Scientist: What is the starting design, and how does it sit on its target?

The target is a lipocalin-like domain-containing protein from Flavobacteriaceae: MKYVLSCLVLLVLVTSCSKIEQNNDPIVGIWKHTVKTATNLNKMVVDNEEWIFNDVFLGRFHGYKSGKVVYQTDFKWSVNGNIYIVSYPGTDFPDDFVKIKETDEGTVLMRIEGKVFAEKQ

The starting design is a 72-residue minibinder: SERERRLRREIRRLYFEMKRIVRRLGGRASEEMRRLFRFAWFYYQAFLKGEGDVEDVAELLRRLYRQIRALQ

Structure prediction before any mutation:
Amino acid sequence: MKYVLSCLVLLVLVTSCSKIEQNNDPIVGIWKHTVKTATNLNKMVVDNEEWIFNDVFLGRFHGYKSGKVVYQTDFKWSVNGNIYIVSYPGTDFPDDFVKIKETDEGTVLMRIEGKVFAEKQ
Amino acid sequence: SERERRLRREIRRLYFEMKRIVRRLGGRASEEMRRLFRFAWFYYQAFLKGEGDVEDVAELLRRLYRQIRALQ
Repeated sequence: MKYVLSCLVLLVLVTSCSKIEQNNDPIVGIWKHTVKTATNLNKMVVDNEEWIFNDVFLGRFHGYKSGKVVYQTDFKWSVNGNIYIVSYPGTDFPDDFVKIKETDEGTVLMRIEGKVFAEKQ
Repeated sequence: SERERRLRREIRRLYFEMKRIVRRLGGRASEEMRRLFRFAWFYYQAFLKGEGDVEDVAELLRRLYRQIRALQ
């Protein structure tokens, strides 16, 4: 009976894991922001930033310079109403609060303060 | 050396001053300021691991700090 109980617990765990929030959320995907050239210091920082949102409320952030990843971290995301919260555990980065906005030029993430955060790829 | 120790203290001071500015502004921090601070954080992490020339790190953080101050 020990193996039957263990199998039942495993089956419940597997079905519970498969019931973890099915996520057709439109934020799932790849979003990029091209950093505009402005000052001499900008040549020292990244030229492109990338957020990869996955369907289990996690993600990966990359900073690129000249096509190479120069910094990266994992992030978590959640949604409350129409506001997405992006947090970066293990860093000192502030949370990002964004909304999805459809524009004539495509889908963007807008900061709640009104600026474009990133563009859907 | 004493110079190296002074540079290491300056690096810590500059980093935490930048962190304080960004935390104080919160949602009002500009995108450029946020990017500069992300860069500062990554360089500071490398510094904590003993990576990079101490003089180069100090000069970079001074430049980042001046820009972050200017964006307040």

Colleague: All the structures and binding effects here come from computation, not measurement. Of the binder's three helices, helix 2 supplies most of the interface. Its R35 and R38 form salt bridges with target E49, W41 lies against target T91, D92 and F93, and F42 meets target Y71, Q72 and F93. Helix 1 reaches target D92 and P94, while helix 3 rests on target L41 and M44.

Scientist: Can I order W41Y without worrying about losing binding?

Colleague: Yes, predicted binding holds steady. Tyrosine covers the same target loop residues as tryptophan, T91, D92 and F93, and adds a hydrogen bond to the G90 backbone. That brings no clear gain, so the starting design remains the current lead.

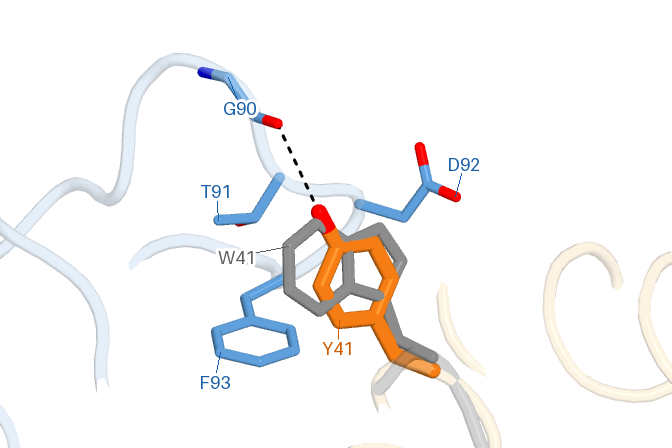
W41Y, with the old side chain gray, the new one orange, and target G90, T91, D92 and F93 blue. These views use one predicted model apiece and draw its polar contacts as dashes; the text goes by what most predictions agree on, which may be fewer bonds.

Scientist: Is binding preserved in the W41K mutant?

Colleague: No, it is predicted to fall sharply, and the mutant has no reliable placement on the target. A flexible, charged lysine probably cannot replace a broad ring against that loop. W41 stays.

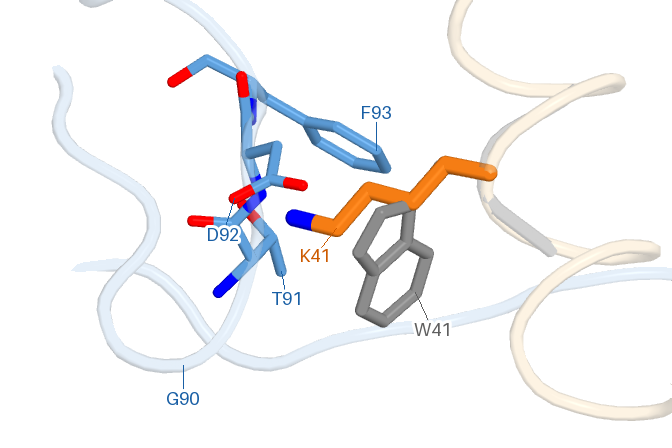
W41K laid onto the current lead's pose, beside target T91, D92 and F93.

Scientist: Does R34P with L36K make the binder stick better?

Colleague: No, predicted binding is worse. In helix 2, proline trades a salt bridge with target D96 for contact with target P94, and lysine loses the leucine's packing against target L41. The binder also shifts. Proline may distort the helix, but the two effects cannot be separated, and neither mutation is kept.

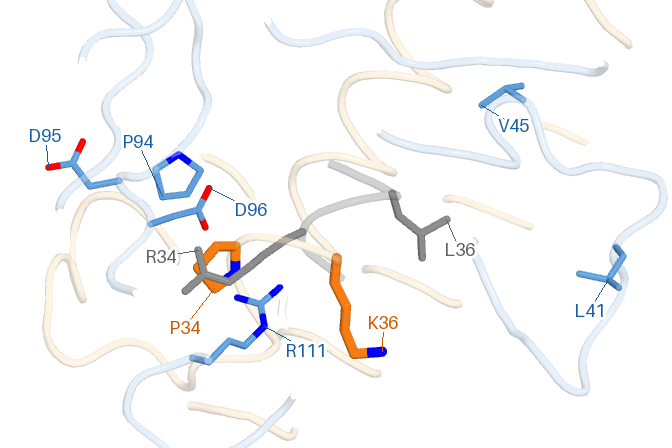
R34P and L36K, with target L41, P94, D96 and R111.

Scientist: Can I order G27N without losing binding?

Colleague: Yes, binding is expected to stay level. This binder loop glycine only grazes target E113, whereas asparagine reaches target F97. The added contact gives no evident advantage, so the current lead stands.

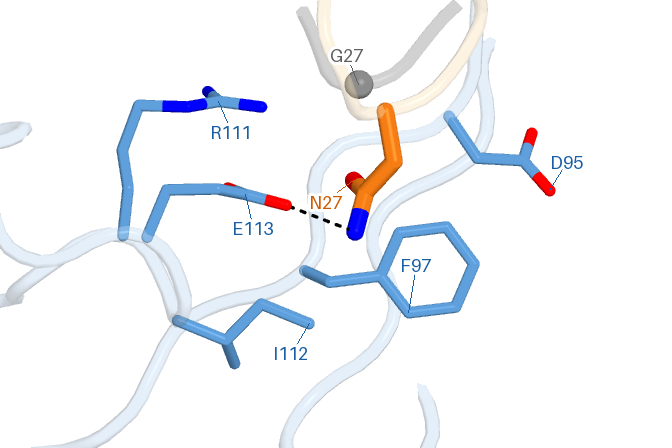
G27N near target F97, I112 and E113.

Scientist: Does binding survive R38W?

Colleague: No, a large loss is predicted. This helix 2 arginine pairs with target E49 while lying against target F61 and F93. Tryptophan yields no trustworthy pose, plausibly because it removes the charge and puts a rigid ring where a slender chain fits. R38 stays.

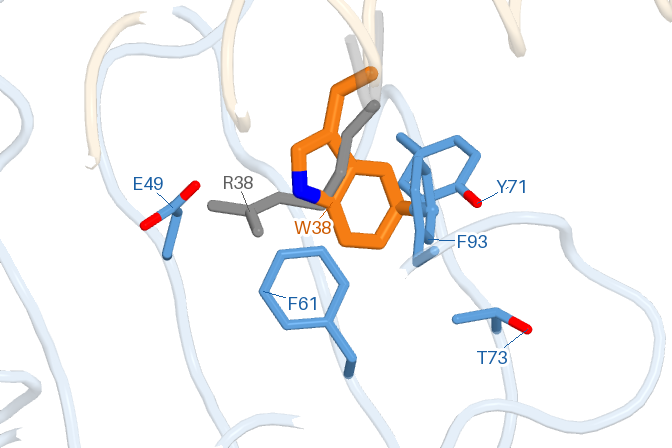
R38W among target E49, F61, Y71 and F93.

Scientist: Do W41F and Q67R together improve binding?

Colleague: No, they make predicted binding much worse. Phenylalanine keeps the tryptophan's loop contacts and adds target Y71, while position 67 in helix 3 only skims target L41 either way. The binder shifts, and its F42 loses target Q72. These contacts do not single out a cause, and both mutations are dropped.

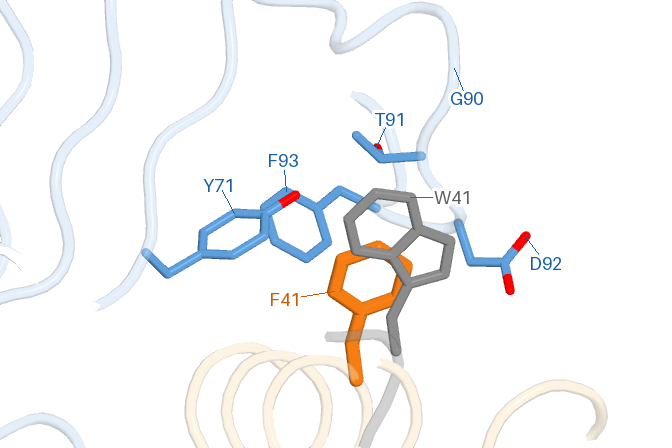
W41F beside target Y71, T91, D92 and F93.

Scientist: Is G27L with F39M safe to order?

Colleague: Yes, binding is predicted to improve. The loop leucine settles against target F97, and methionine in helix 2 keeps target Y71 while exchanging M44 for V46. Binder F42 also gains target F61. Better hydrophobic fit is a reasonable explanation, though neither mutation earns the credit alone. This mutant becomes the current lead.

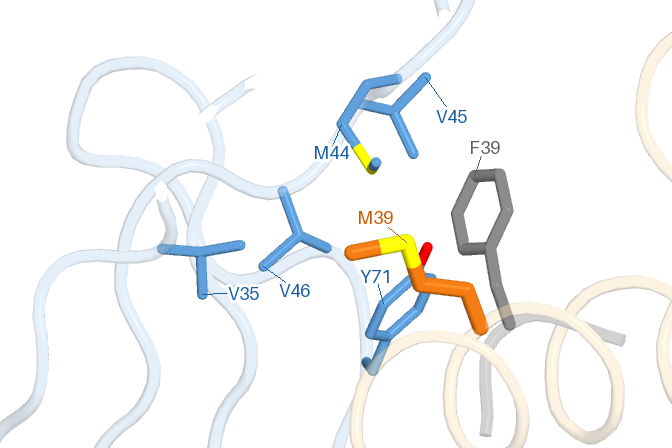
F39M with target M44, V46 and Y71.

Scientist: Is binding preserved with F42Y?

Colleague: No, it is greatly reduced in the prediction. Phenylalanine nestles among target F61, Y71, Q72, T73 and F93, but tyrosine meets only target M44 and Y71 in a shifted pose. The added hydroxyl seems to fit poorly in this largely aromatic patch. F42 stays.

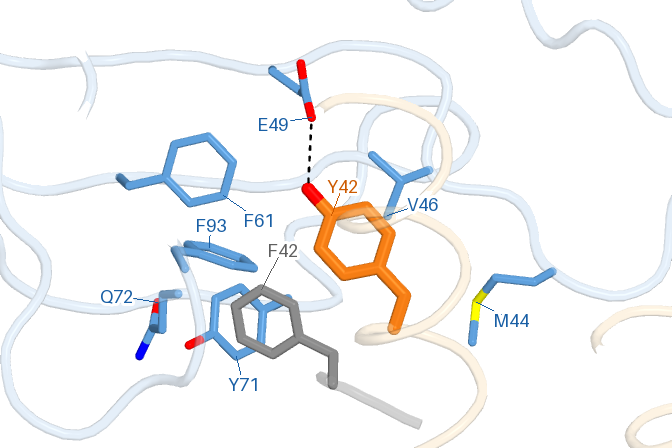
F42Y among target M44, F61, Y71, Q72 and F93.

Scientist: Does R34N tighten binding?

Colleague: No, predicted binding stays roughly where it was. Asparagine gives up the salt bridge to target D96 and a hydrogen bond to the target's D95 backbone. It also removes a positive charge near target R111, which gains a hydrogen bond to the backbone of binder A29. These changes may cancel out, and the current lead is unchanged.

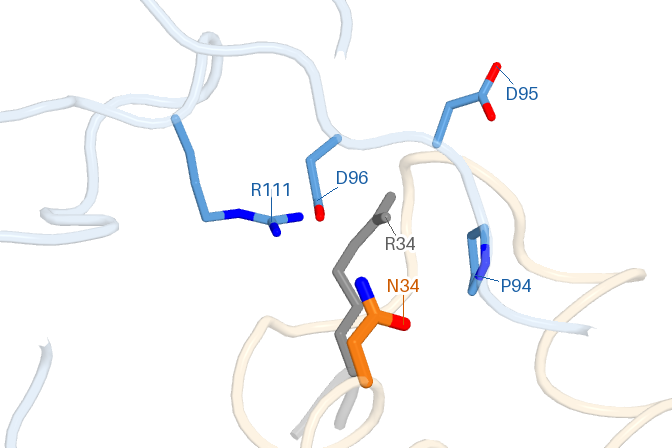
R34N near target P94, D95, D96 and R111.

Scientist: Can I order E31Q without risking binding?

Colleague: Yes, the prediction is stronger binding. This helix 2 glutamate forms a salt bridge with target R111 but sits near the target's acidic E49 and D96. Glutamine hydrogen-bonds to target R111 and the F117 backbone, and rests against target H33. Relieving repulsion while keeping polar contacts probably helps, even though binder R35 loses its salt bridge to target E49. E31Q joins the current lead.

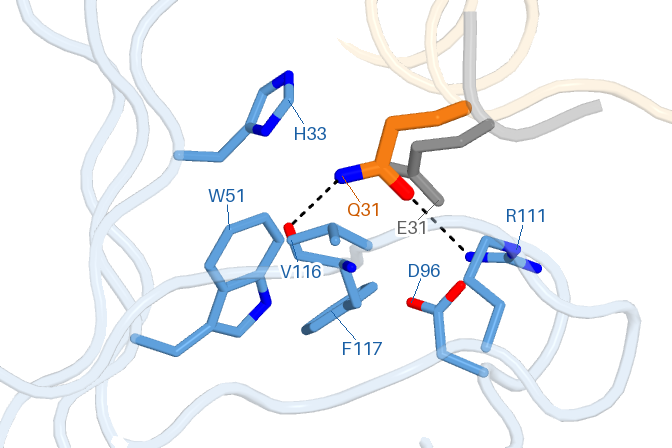
E31Q with target H33, D96, R111 and F117.

Scientist: Does the mutant with L27K and R63V retain binding?

Colleague: No, computed binding drops steeply, with no dependable pose. In the current lead, L27 touches target F97 and I112, while R63 in helix 3 has no consistent partner. Putting a charge against that hydrophobic patch could be costly, but valine's effect is not isolated. Neither is kept.

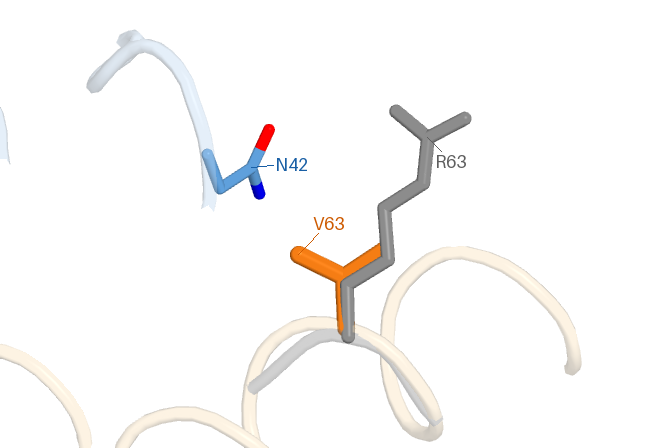
R63V laid onto the current lead's pose, near target N42.

Scientist: Does R34L make the binder stick better?

Colleague: No, modelled binding is about the same. Leucine exchanges the arginine's contacts with target D95, D96 and R111 for packing against P94, and the binder's A29 backbone again bonds to target R111. As with asparagine, the salt bridge looks dispensable, but the current lead keeps R34.

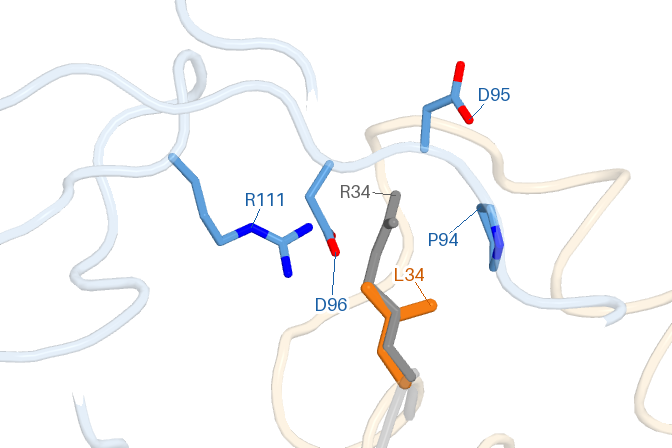
R34L beside target P94, D95, D96 and R111.

Scientist: Could I order F42L and keep binding?

Colleague: No, binding is expected to drop a long way. Leucine holds on to target Y71 but loses Q72, T73 and F93, and binder Q31 loses its hydrogen bond to target R111. Hydrophobicity alone seems insufficient without the phenyl ring's reach and flat shape. F42 stays.

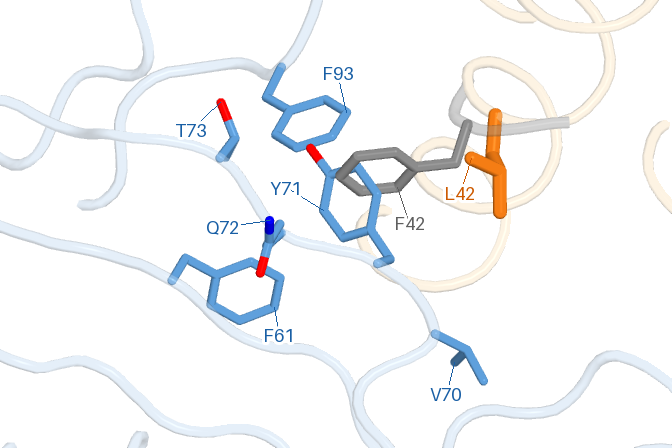
F42L among target Y71, Q72, T73 and F93.

Scientist: Is binding preserved with K19V and F42E?

Colleague: No, it is predicted to be far weaker, and no convincing pose emerges. Valine removes the helix 1 charge that pairs with target D92, while glutamate replaces the ring facing target Y71 and F93 with an acid. Either could hurt, and both are discarded.

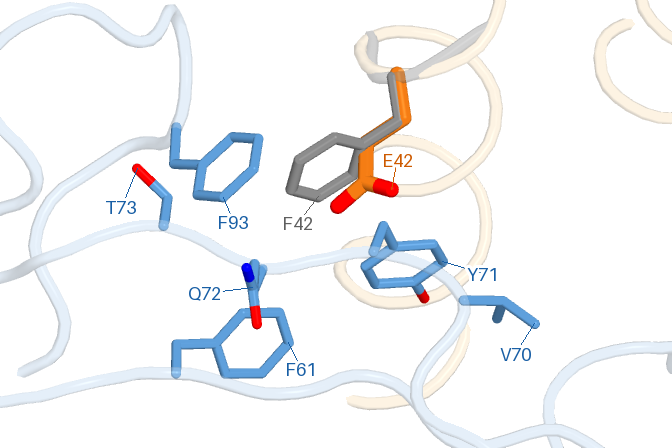
F42E laid onto the current lead's pose, with target F61, Y71 and F93.

Scientist: Does combining Q31E and W41Y strengthen binding?

Colleague: No, predicted binding becomes much worse. Glutamate loses the glutamine's hydrogen bonds to target R111 and F117, while tyrosine keeps the loop contacts and bonds to the backbone of target G90. The earlier single mutants point toward position 31, although the combination may add to the loss. The current lead stands.

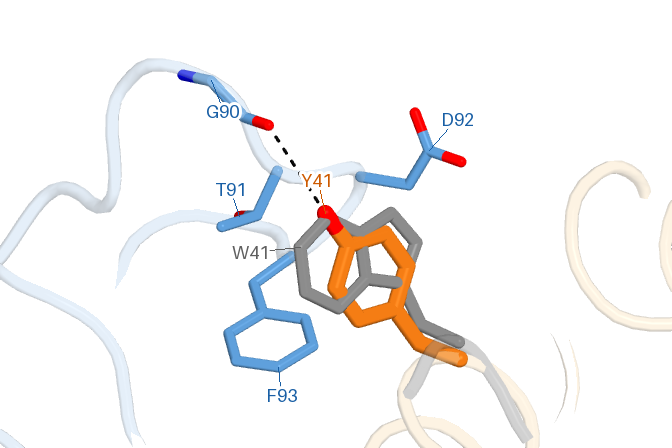
W41Y against target G90, T91, D92 and F93.

Scientist: Can I order R35S with R63D without losing binding?

Colleague: Yes, improved binding is predicted. In helix 2, serine hydrogen-bonds to target E49, where arginine lay against target V35 and E49. Aspartate in helix 3 only brushes target T39. Elsewhere, binder R38 gains target W51, binder F42 regains target F61, and binder Y43 bonds to the target's M44 backbone. The smaller serine may let helix 2 seat better, but the credit belongs to the pair. Both enter the current lead.

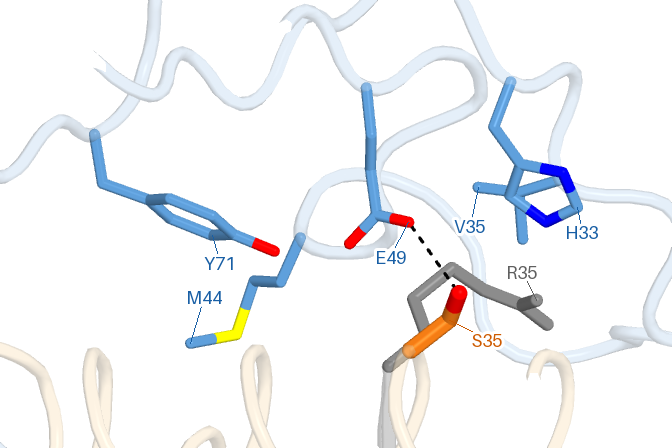
R35S near target H33, V35 and E49.

Scientist: Does binding hold in the mutant with Q31E and W41H?

Colleague: No, the predicted loss is large. Glutamate forms a salt bridge with target R111 but loses the bond to the target's F117 backbone and brings negative charge near target E49 and D96. Histidine touches the same loop residues as tryptophan with a smaller ring. Both may contribute, and neither is kept.

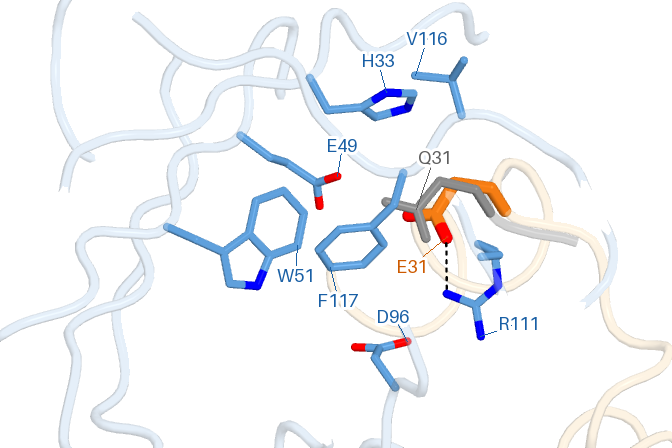
Q31E with target E49, D96, R111 and F117.

Scientist: Do K19M and F37D make the binder stick better?

Colleague: No, computed binding is far worse. Methionine still touches target D92 but cannot form the lysine's salt bridge. Aspartate in helix 2 loses the phenylalanine's packing against that same residue and scarcely reaches target F93. Removing a positive charge and adding a negative one probably suits this acidic loop poorly. Both are dropped.

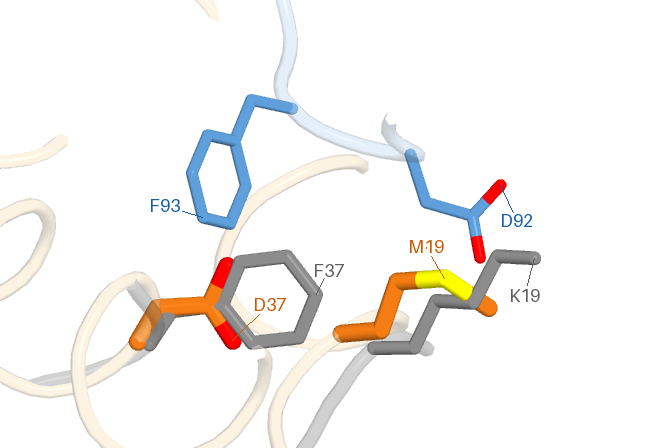
K19M and F37D beside target D92 and F93.

Scientist: Which design comes out best overall?

Colleague: The current lead, carrying G27L, E31Q, R35S, F39M and R63D. It is predicted to bind far better than the starting design, with a confidently modelled interface.

Its sequence is: SERERRLRREIRRLYFEMKRIVRRLGLRASQEMRSLFRMAWFYYQAFLKGEGDVEDVAELLRDLYRQIRALQ

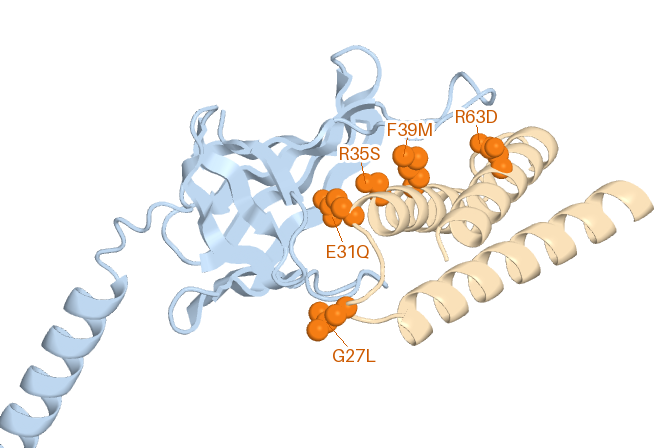
The final complex, with the target pale blue, the binder pale orange, and side chains that differ from the start as orange spheres.

Scientist: So what does this target want from a binder?

Colleague: The predictions favor an interface built on helix 2: arginine at 38 to pair with target E49, phenylalanine at 42 among target F61, Y71 and F93, and tryptophan at 41 against the target's T91 to F93 loop. Tyrosine also serves at 41 in the starting design.

Around that core, they favor neutral glutamine at 31, where the target presents both positive and negative charges. Leucine at 27 with methionine at 39, and serine at 35 with aspartate at 63, are supported as pairs. So is keeping binder K19 and F37 beside target D92. Position 34 is more forgiving, accepting arginine, asparagine or leucine.

They argue against tryptophan at 38, lysine at 41, glutamate at 31, and even conservative replacements such as tyrosine or leucine at 42.